# Changes to an antibody Fv against immunity protein 51

The target was immunity protein 51 of a polymorphic toxin system from Actinomycetes.

Target sequence: MSSSSPYLLVEEPTFVARFLLDPADSEESVANVDAFVDLPDASCWVLTIFTVDEVRRLLGVWRETGEVANGSYFYGVDAVIVPAPGIAVMTAAIRELVRSGDITSAGIRSEGSF

Starting heavy (HC) and light (LC) chains, each numbered sequentially: VH: EVQLVESGGGLVQPGKSLKLSCEASGFTFSSYAMHWVRQAPGRGLESVAYISGSGRDIKYADAVKGRFTVSRDNAKNLLFLQMNILKSEDTAMYYCARGFLELDYWGQGTMVTVSS VL: DIQMTQSPSSLPASLGDRVTINCQASQDISKYLNWYQQKPGKAPKLLIYYADRLEDGVPSRFSGSGSGRDSSFTISSLESEDIGSYYCQQATTLPVTFGPGTKLEIK

Computed backbone of the complex, before any changes:
Amino acid sequence: MSSSSPYLLVEEPTFVARFLLDPADSEESVANVDAFVDLPDASCWVLTIFTVDEVRRLLGVWRETGEVANGSYFYGVDAVIVPAPGIAVMTAAIRELVRSGDITSAGIRSEGSF
Amino acid sequence: EVQLVESGGGLVQPGKSLKLSCEASGFTFSSYAMHWVRQAPGRGLESVAYISGSGRDIKYADAVKGRFTVSRDNAKNLLFLQMNILKSEDTAMYYCARGFLELDYWGQGTMVTVSS
Amino acid sequence: DIQMTQSPSSLPASLGDRVTINCQASQDISKYLNWYQQKPGKAPKLLIYYADRLEDGVPSRFSGSGSGRDSSFTISSLESEDIGSYYCQQATTLPVTFGPGTKLEIK
Repeated sequence: MSSSSPYLLVEEPTFVARFLLDPADSEESVANVDAFVDLPDASCWVLTIFTVDEVRRLLGVWRETGEVANGSYFYGVDAVIVPAPGIAVMTAAIRELVRSGDITSAGIRSEGSF
Repeated sequence: EVQLVESGGGLVQPGKSLKLSCEASGFTFSSYAMHWVRQAPGRGLESVAYISGSGRDIKYADAVKGRFTVSRDNAKNLLFLQMNILKSEDTAMYYCARGFLELDYWGQGTMVTVSS
Repeated sequence: DIQMTQSPSSLPASLGDRVTINCQASQDISKYLNWYQQKPGKAPKLLIYYADRLEDGVPSRFSGSGSGRDSSFTISSLESEDIGSYYCQQATTLPVTFGPGTKLEIK
């Protein structure tokens, strides 16, 4: 890998989204991913994007492991839940958050260490 | 079929208040950031207030900060601009416009004249 | 706030002319620049975004270019309906700011 980024990049006129894909994930099936949204003013907004099914799966796993009070709730300050897996669906959600300007409320501002 | 209709403009004396409204239709209002943009007669354009779709993020131009308040009622598809302590330099056509950083639809405007 | 300037402030031109309007920003804005047309008595209309992308329904005689601090807007062959004022706008930082405008007149 000639200095390959761990990120999948999606470039749009109004933002750049960088998805931190695990090696086991595919663009079509990813259900749980960290995303970094770069805005034109050079600010960076961090999201964790889950599908509905992935949230349900995680709550079930935690019920078995005892984590998060036996899976009694799901909470994330930067959590965005989408109805289906894949980078295309997640990018569409980011595009809507940017269009509304709510990316700056839904995301956590990065401290600039990228 | 996107429509933005401003209302509430008129003639007011300096130091008085006025509230503008913008009624949105033909699109999902809460999915769009909104701006109030003004244009003094024979002059250019100035965005004076910005509000995100949820209403959680708000920005003002320095010239109006502390005097103007932008708000929205997403259930009623309404955008508002409360203008307090009006000055003659606030005389302008006031437009509502939708968008975050690109303002892709504009209303026809409502005229505000601040004069003795 | 990012200050925007435009030149010329007034531009008389003949039908069929190639018209160019220049815009400068007080700092690097990359390609985050928009162009608006305001016909007399009407609200502004977005023509170009991201320096060189035409909004849907905008005639191909309109174009934009530029990056950094300098951008330009061109009408390849002026038509009578193009009368009005043209504004550039930086699309990087809130509050968004506009150039002072260029008044285009047909003569």

Every structure and every effect on binding was a computational prediction, not a measurement.

## Trial 1: asparagine in place of HC Tyr50, aspartate in place of HC Gly53

Once both CDR-H2 changes were made, the binder was predicted to grip far more loosely than the starting design, which remained the current lead. Tyr50 had grazed target Ser100 and Gly101, while Gly53 had hydrogen-bonded to Ser100, backbone to backbone. No reliable complex emerged. Aspartate may have crowded that close approach, but neither change was tested alone.

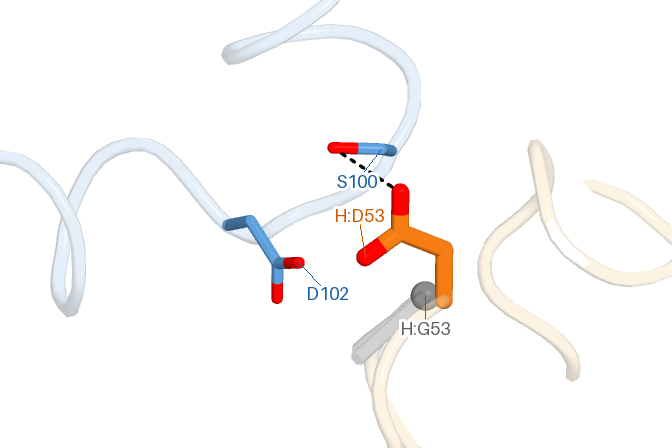
Aspartate (orange) in place of HC Gly53 (gray), with target Ser100 and Asp102 (blue). Each close-up shows one of several predicted models, with close polar atoms joined by dashes; a bond that most other predictions lack is treated as absent in the text.

## Trial 2: serine in place of HC Gly55

Predicted affinity with this CDR-H2 serine was essentially unaltered, and the change was not kept. Neither residue touched the target consistently. Hydrogen bonds appeared elsewhere, from HC Ser31 to target Glu96 and from HC Ala33 to target Arg99, without evident benefit.

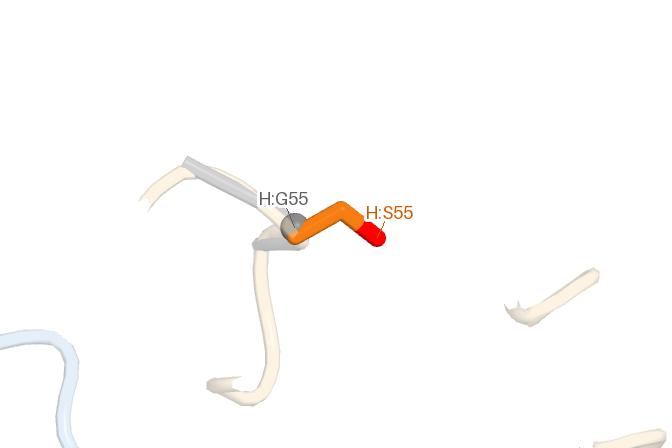
Serine in place of HC Gly55, with no target residue close enough to show.

## Trial 3: aspartate in place of HC Ala33

The computed verdict on this CDR-H1 aspartate was much worse binding than the current lead's. Alanine had rested against target Ser100, their backbones hydrogen-bonded. The variant could not be placed with confidence, perhaps because this snug site could not accommodate a larger, charged group.

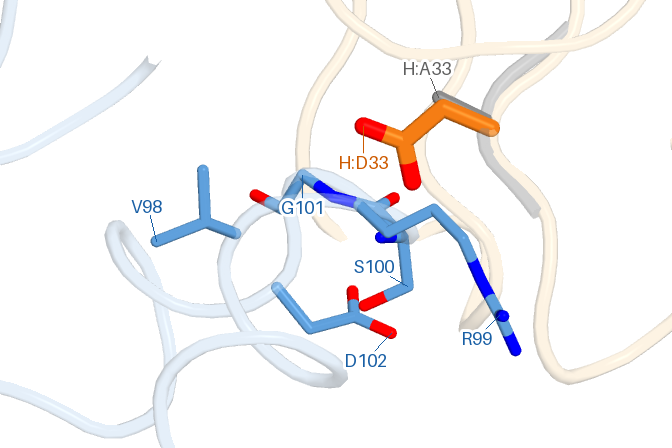
Aspartate in place of HC Ala33, overlaid on the earlier pose beside target Val98 through Asp102.

## Trial 4: glutamate in place of HC Tyr32, tyrosine in place of HC Gly53

The predicted outcome for this pair was a large loss of affinity. Tyr32 in CDR-H1 had lain against target Arg99, and Gly53 had bonded to the backbone of target Ser100. Removing one ring, inserting another, or both could explain why no dependable binding mode remained.

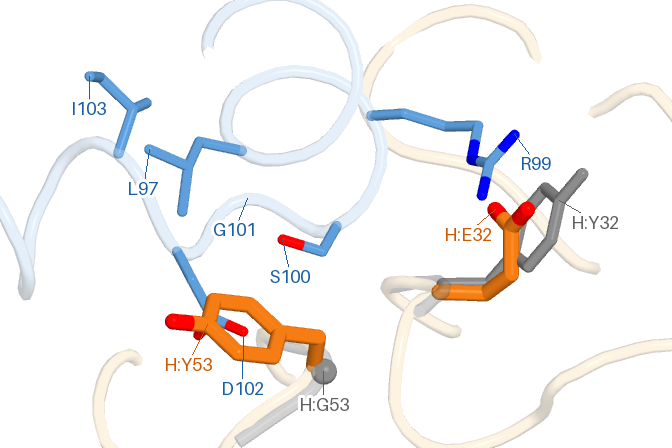
Glutamate in place of HC Tyr32 and tyrosine in place of HC Gly53, overlaid on the earlier pose near target Arg99 and Ser100.

## Trial 5: tryptophan in place of LC Tyr32

In models of the complex, this CDR-L1 variant bound far less favorably than the current lead. Tyrosine had packed against target Pro40, whereas tryptophan yielded no trustworthy arrangement. Aromatic rings often suit proline, but the larger indole may not have fitted.

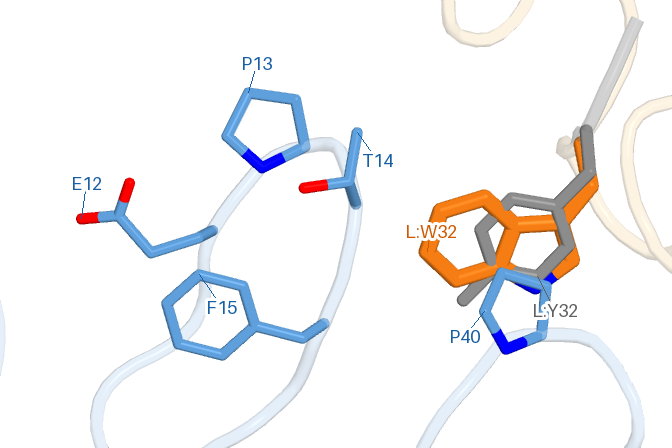
Tryptophan in place of LC Tyr32, near target Pro13, Phe15 and Pro40.

## Trial 6: leucine in place of LC Thr92

Put simply, this CDR-L3 leucine was expected to make the binder stick less tightly. Both side chains sat against target Pro40, so the contacts did not explain the decline.

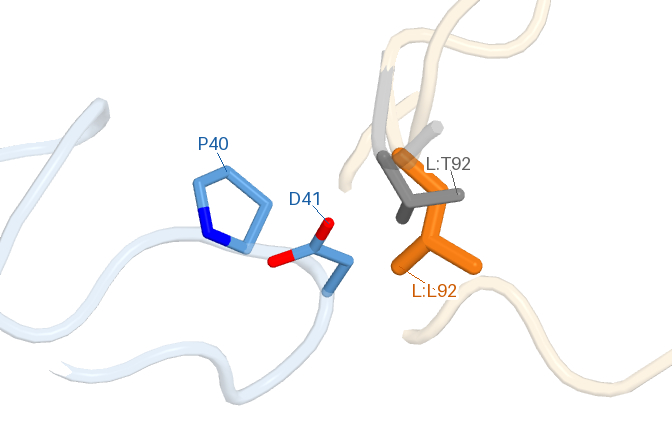
Leucine in place of LC Thr92, beside target Pro40 and Asp41.

## Trial 7: serine in place of HC Asp57, tyrosine in place of LC Arg53

Once these changes were made, the modelled grip was looser than the current lead's. In CDR-H2, Asp57 had hydrogen-bonded to target Thr104, but serine only brushed Thr104 and Ser105. In CDR-L2, tyrosine settled against target Pro13, which arginine had scarcely reached. The lost bond may have outweighed the added packing.

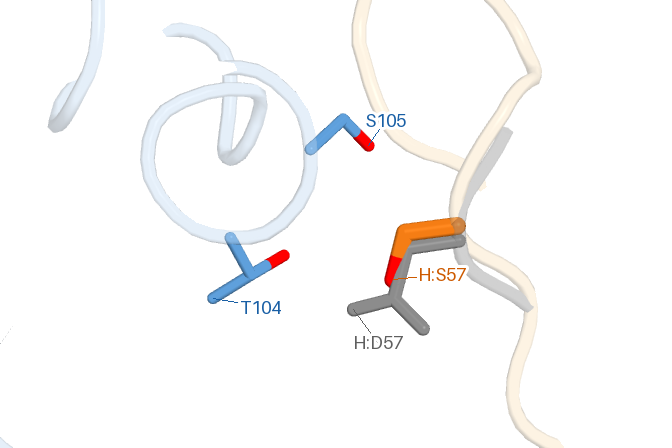
Serine in place of HC Asp57, near target Thr104 and Ser105.

## Trial 8: isoleucine in place of LC Tyr50

Predicted affinity with this CDR-L2 isoleucine improved, and the variant became the current lead. Like tyrosine, isoleucine packed against target Pro13, and LC Arg53 now joined it, although HC Ala33 lost its packing against target Ser100. The smaller hydrophobic side chain plausibly let the loop fit more closely around the proline.

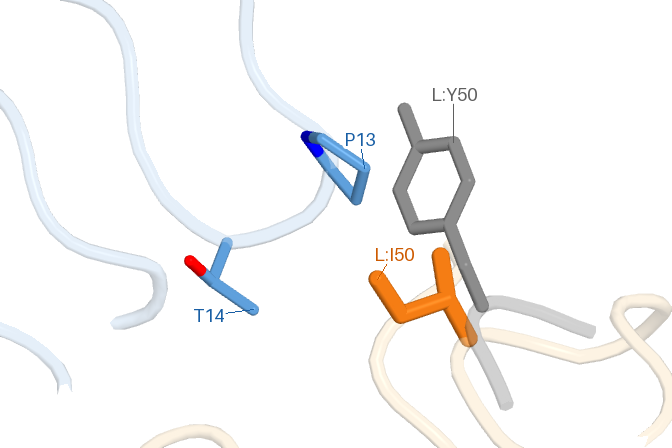
Isoleucine in place of LC Tyr50, beside target Pro13 and Thr14.

## Trial 9: asparagine in place of HC Ser31

The computed verdict on this CDR-H1 asparagine was improved binding, so it joined LC Ile50 in the current lead. Serine had only skimmed target Arg99 and Ser100, whereas asparagine hydrogen-bonded to Ser100. The bond linked the backbones, so the side chain may have helped indirectly, by shaping the loop.

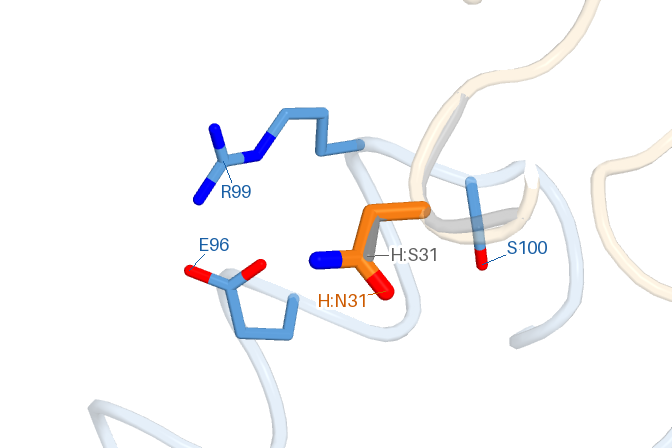
Asparagine in place of HC Ser31, near target Glu96, Arg99 and Ser100.

## Trial 10: tyrosine in place of LC Ile50, glycine in place of LC Ala91

The predicted outcome for this pair was a loss of affinity. The restored tyrosine still met target Pro13, but LC Arg53 stopped packing there. Glycine in CDR-L3, like alanine, hardly touched target Pro40. HC Asp57 gained a hydrogen bond to target Ser105 but approached the like charge of target Asp102. The decline fitted trial 8, although glycine may have contributed.

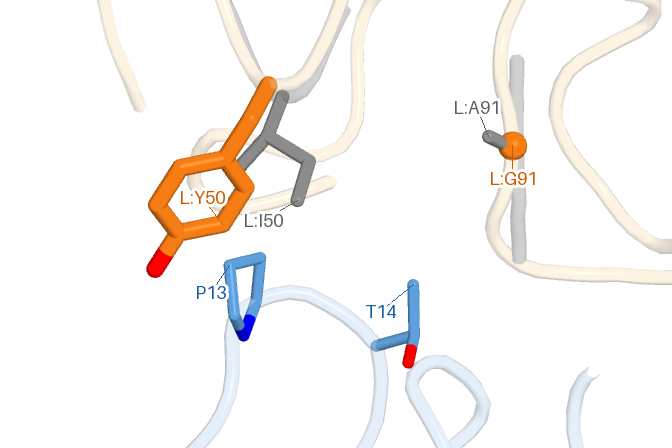
Tyrosine in place of LC Ile50 and glycine in place of LC Ala91, with target Pro13 and Thr14.

## Trial 11: lysine in place of HC Arg56, proline in place of LC Leu94

In the modelled complex, this variant bound more favorably than the current lead, and both changes were carried forward. Lysine in CDR-H2 preserved arginine's packing against target Ser105. Neither leucine nor proline made lasting contact, yet their CDR-L3 neighbors now engaged target Asp41: Thr92 through a hydrogen bond between backbones, Thr93 through hydrogen bonding and packing. Proline may have stiffened the loop usefully, but its effect was not separated from lysine's.

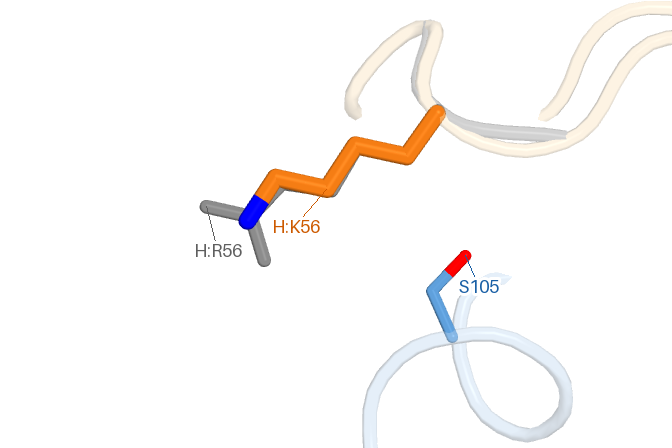
Lysine in place of HC Arg56, beside target Ser105.

## Trial 12: arginine in place of HC Asp57

Put simply, arginine here was predicted to make the binder stick far less tightly. Aspartate had hydrogen-bonded to target Thr104, and the variant found no convincing placement. Together with trial 7, this suggested that a short carboxylate suited the threonine.

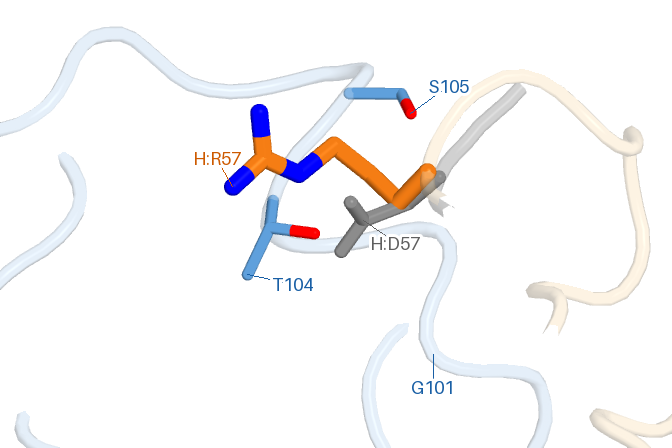
Arginine in place of HC Asp57, near target Gly101, Thr104 and Ser105.

## Trial 13: tyrosine in place of HC Gly53, serine in place of LC Thr92

Once both changes were made, the expected grip was far looser than the current lead's. Gly53 had bonded to target Ser100, and Thr92 had engaged target Pro40 and Asp41. As with every Gly53 replacement, the complex became uncertain. Crowding was a likely cause, though another change always accompanied it.

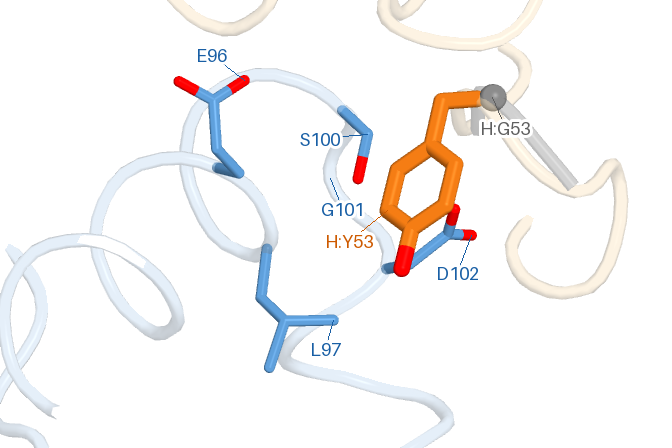
Tyrosine in place of HC Gly53, overlaid on the earlier pose near target Leu97, Ser100 and Asp102.

## Trial 14: methionine in place of LC Tyr32

Predicted affinity with methionine here was compromised. Packing against target Pro40 persisted, but HC Asn31 lost its backbone bond to target Ser100. A flexible chain may have matched the proline less well than tyrosine's flat ring, with tryptophan perhaps too large.

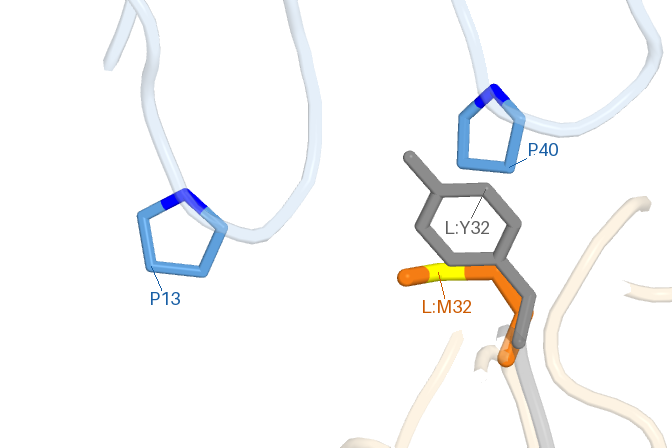
Methionine in place of LC Tyr32, near target Pro13 and Pro40.

## Trial 15: asparagine in place of LC Arg53

The computed verdict on this asparagine was roughly steady binding, and the current lead stayed. Arginine's packing against target Pro13 disappeared, as did the bond from HC Asn31 to target Ser100. Neither contact therefore seemed essential, a caution against crediting them alone for earlier gains.

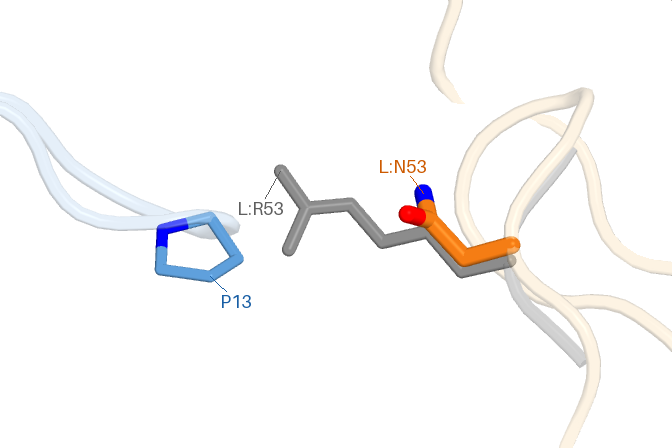
Asparagine in place of LC Arg53, with target Pro13.

## Trial 16: lysine in place of HC Ser52, leucine in place of HC Glu102

The predicted outcome for this pair was a large loss of affinity. Ser52 in CDR-H2 had nestled against target Gly101 and hydrogen-bonded to target Asp102, while Glu102 in CDR-H3 had merely grazed target Thr14. No reliable complex remained. Lysine's bulk seemed the likelier cause, although neither change was isolated.

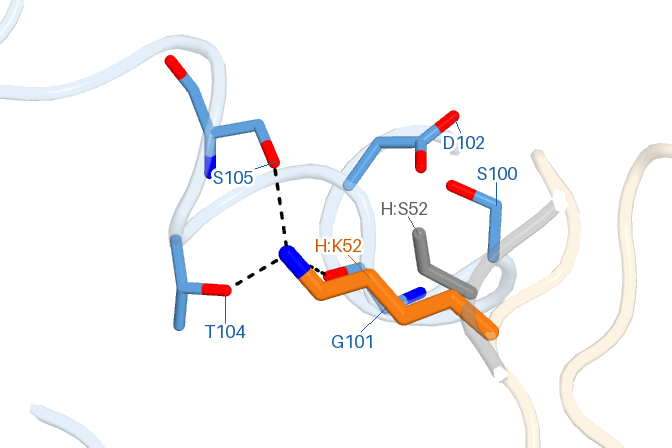
Lysine in place of HC Ser52, near target Gly101, Asp102 and Thr104.

## The resulting design and what the target wanted

The best design came from trial 11. It combined HC Asn31 and Lys56 with LC Ile50 and Pro94, and was predicted to bind far better than the start, through a confidently modelled interface.

Final sequences: VH: EVQLVESGGGLVQPGKSLKLSCEASGFTFSNYAMHWVRQAPGRGLESVAYISGSGKDIKYADAVKGRFTVSRDNAKNLLFLQMNILKSEDTAMYYCARGFLELDYWGQGTMVTVSS VL: DIQMTQSPSSLPASLGDRVTINCQASQDISKYLNWYQQKPGKAPKLLIYIADRLEDGVPSRFSGSGSGRDSSFTISSLESEDIGSYYCQQATTPPVTFGPGTKLEIK

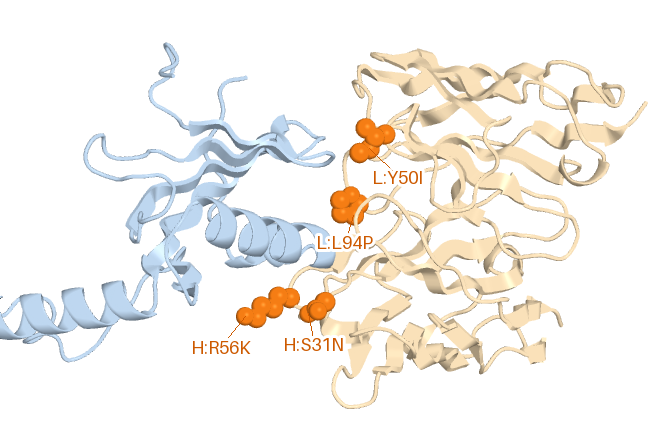
The final complex, with the target pale blue, the binder pale orange and the changed side chains as orange spheres.

The predictions favored a close HC fit along target Val98 to Ser105. HC Asn31, Ala33 and Gly53 bonded to the backbone of target Ser100, the small, polar HC Ser52 and Ser54 to target Asp102, and HC Asp57 to target Thr104. Aromatic HC Tyr32 and Phe100 and the long HC Lys56 supplied packing.

Around the target's prolines, the predictions favored well-sized nonpolar surfaces: LC Ile50 at Pro13, and LC Tyr32 at Pro40, alongside HC Leu101. Polar LC Thr92 and Thr93 held target Asp41, possibly helped by LC Pro94.

They disfavored aspartate at HC 33, arginine at HC 57, tryptophan or methionine at LC 32, and leucine at LC 92. Added bulk at HC 52 or 53 also appeared best avoided, though that evidence came only from paired changes.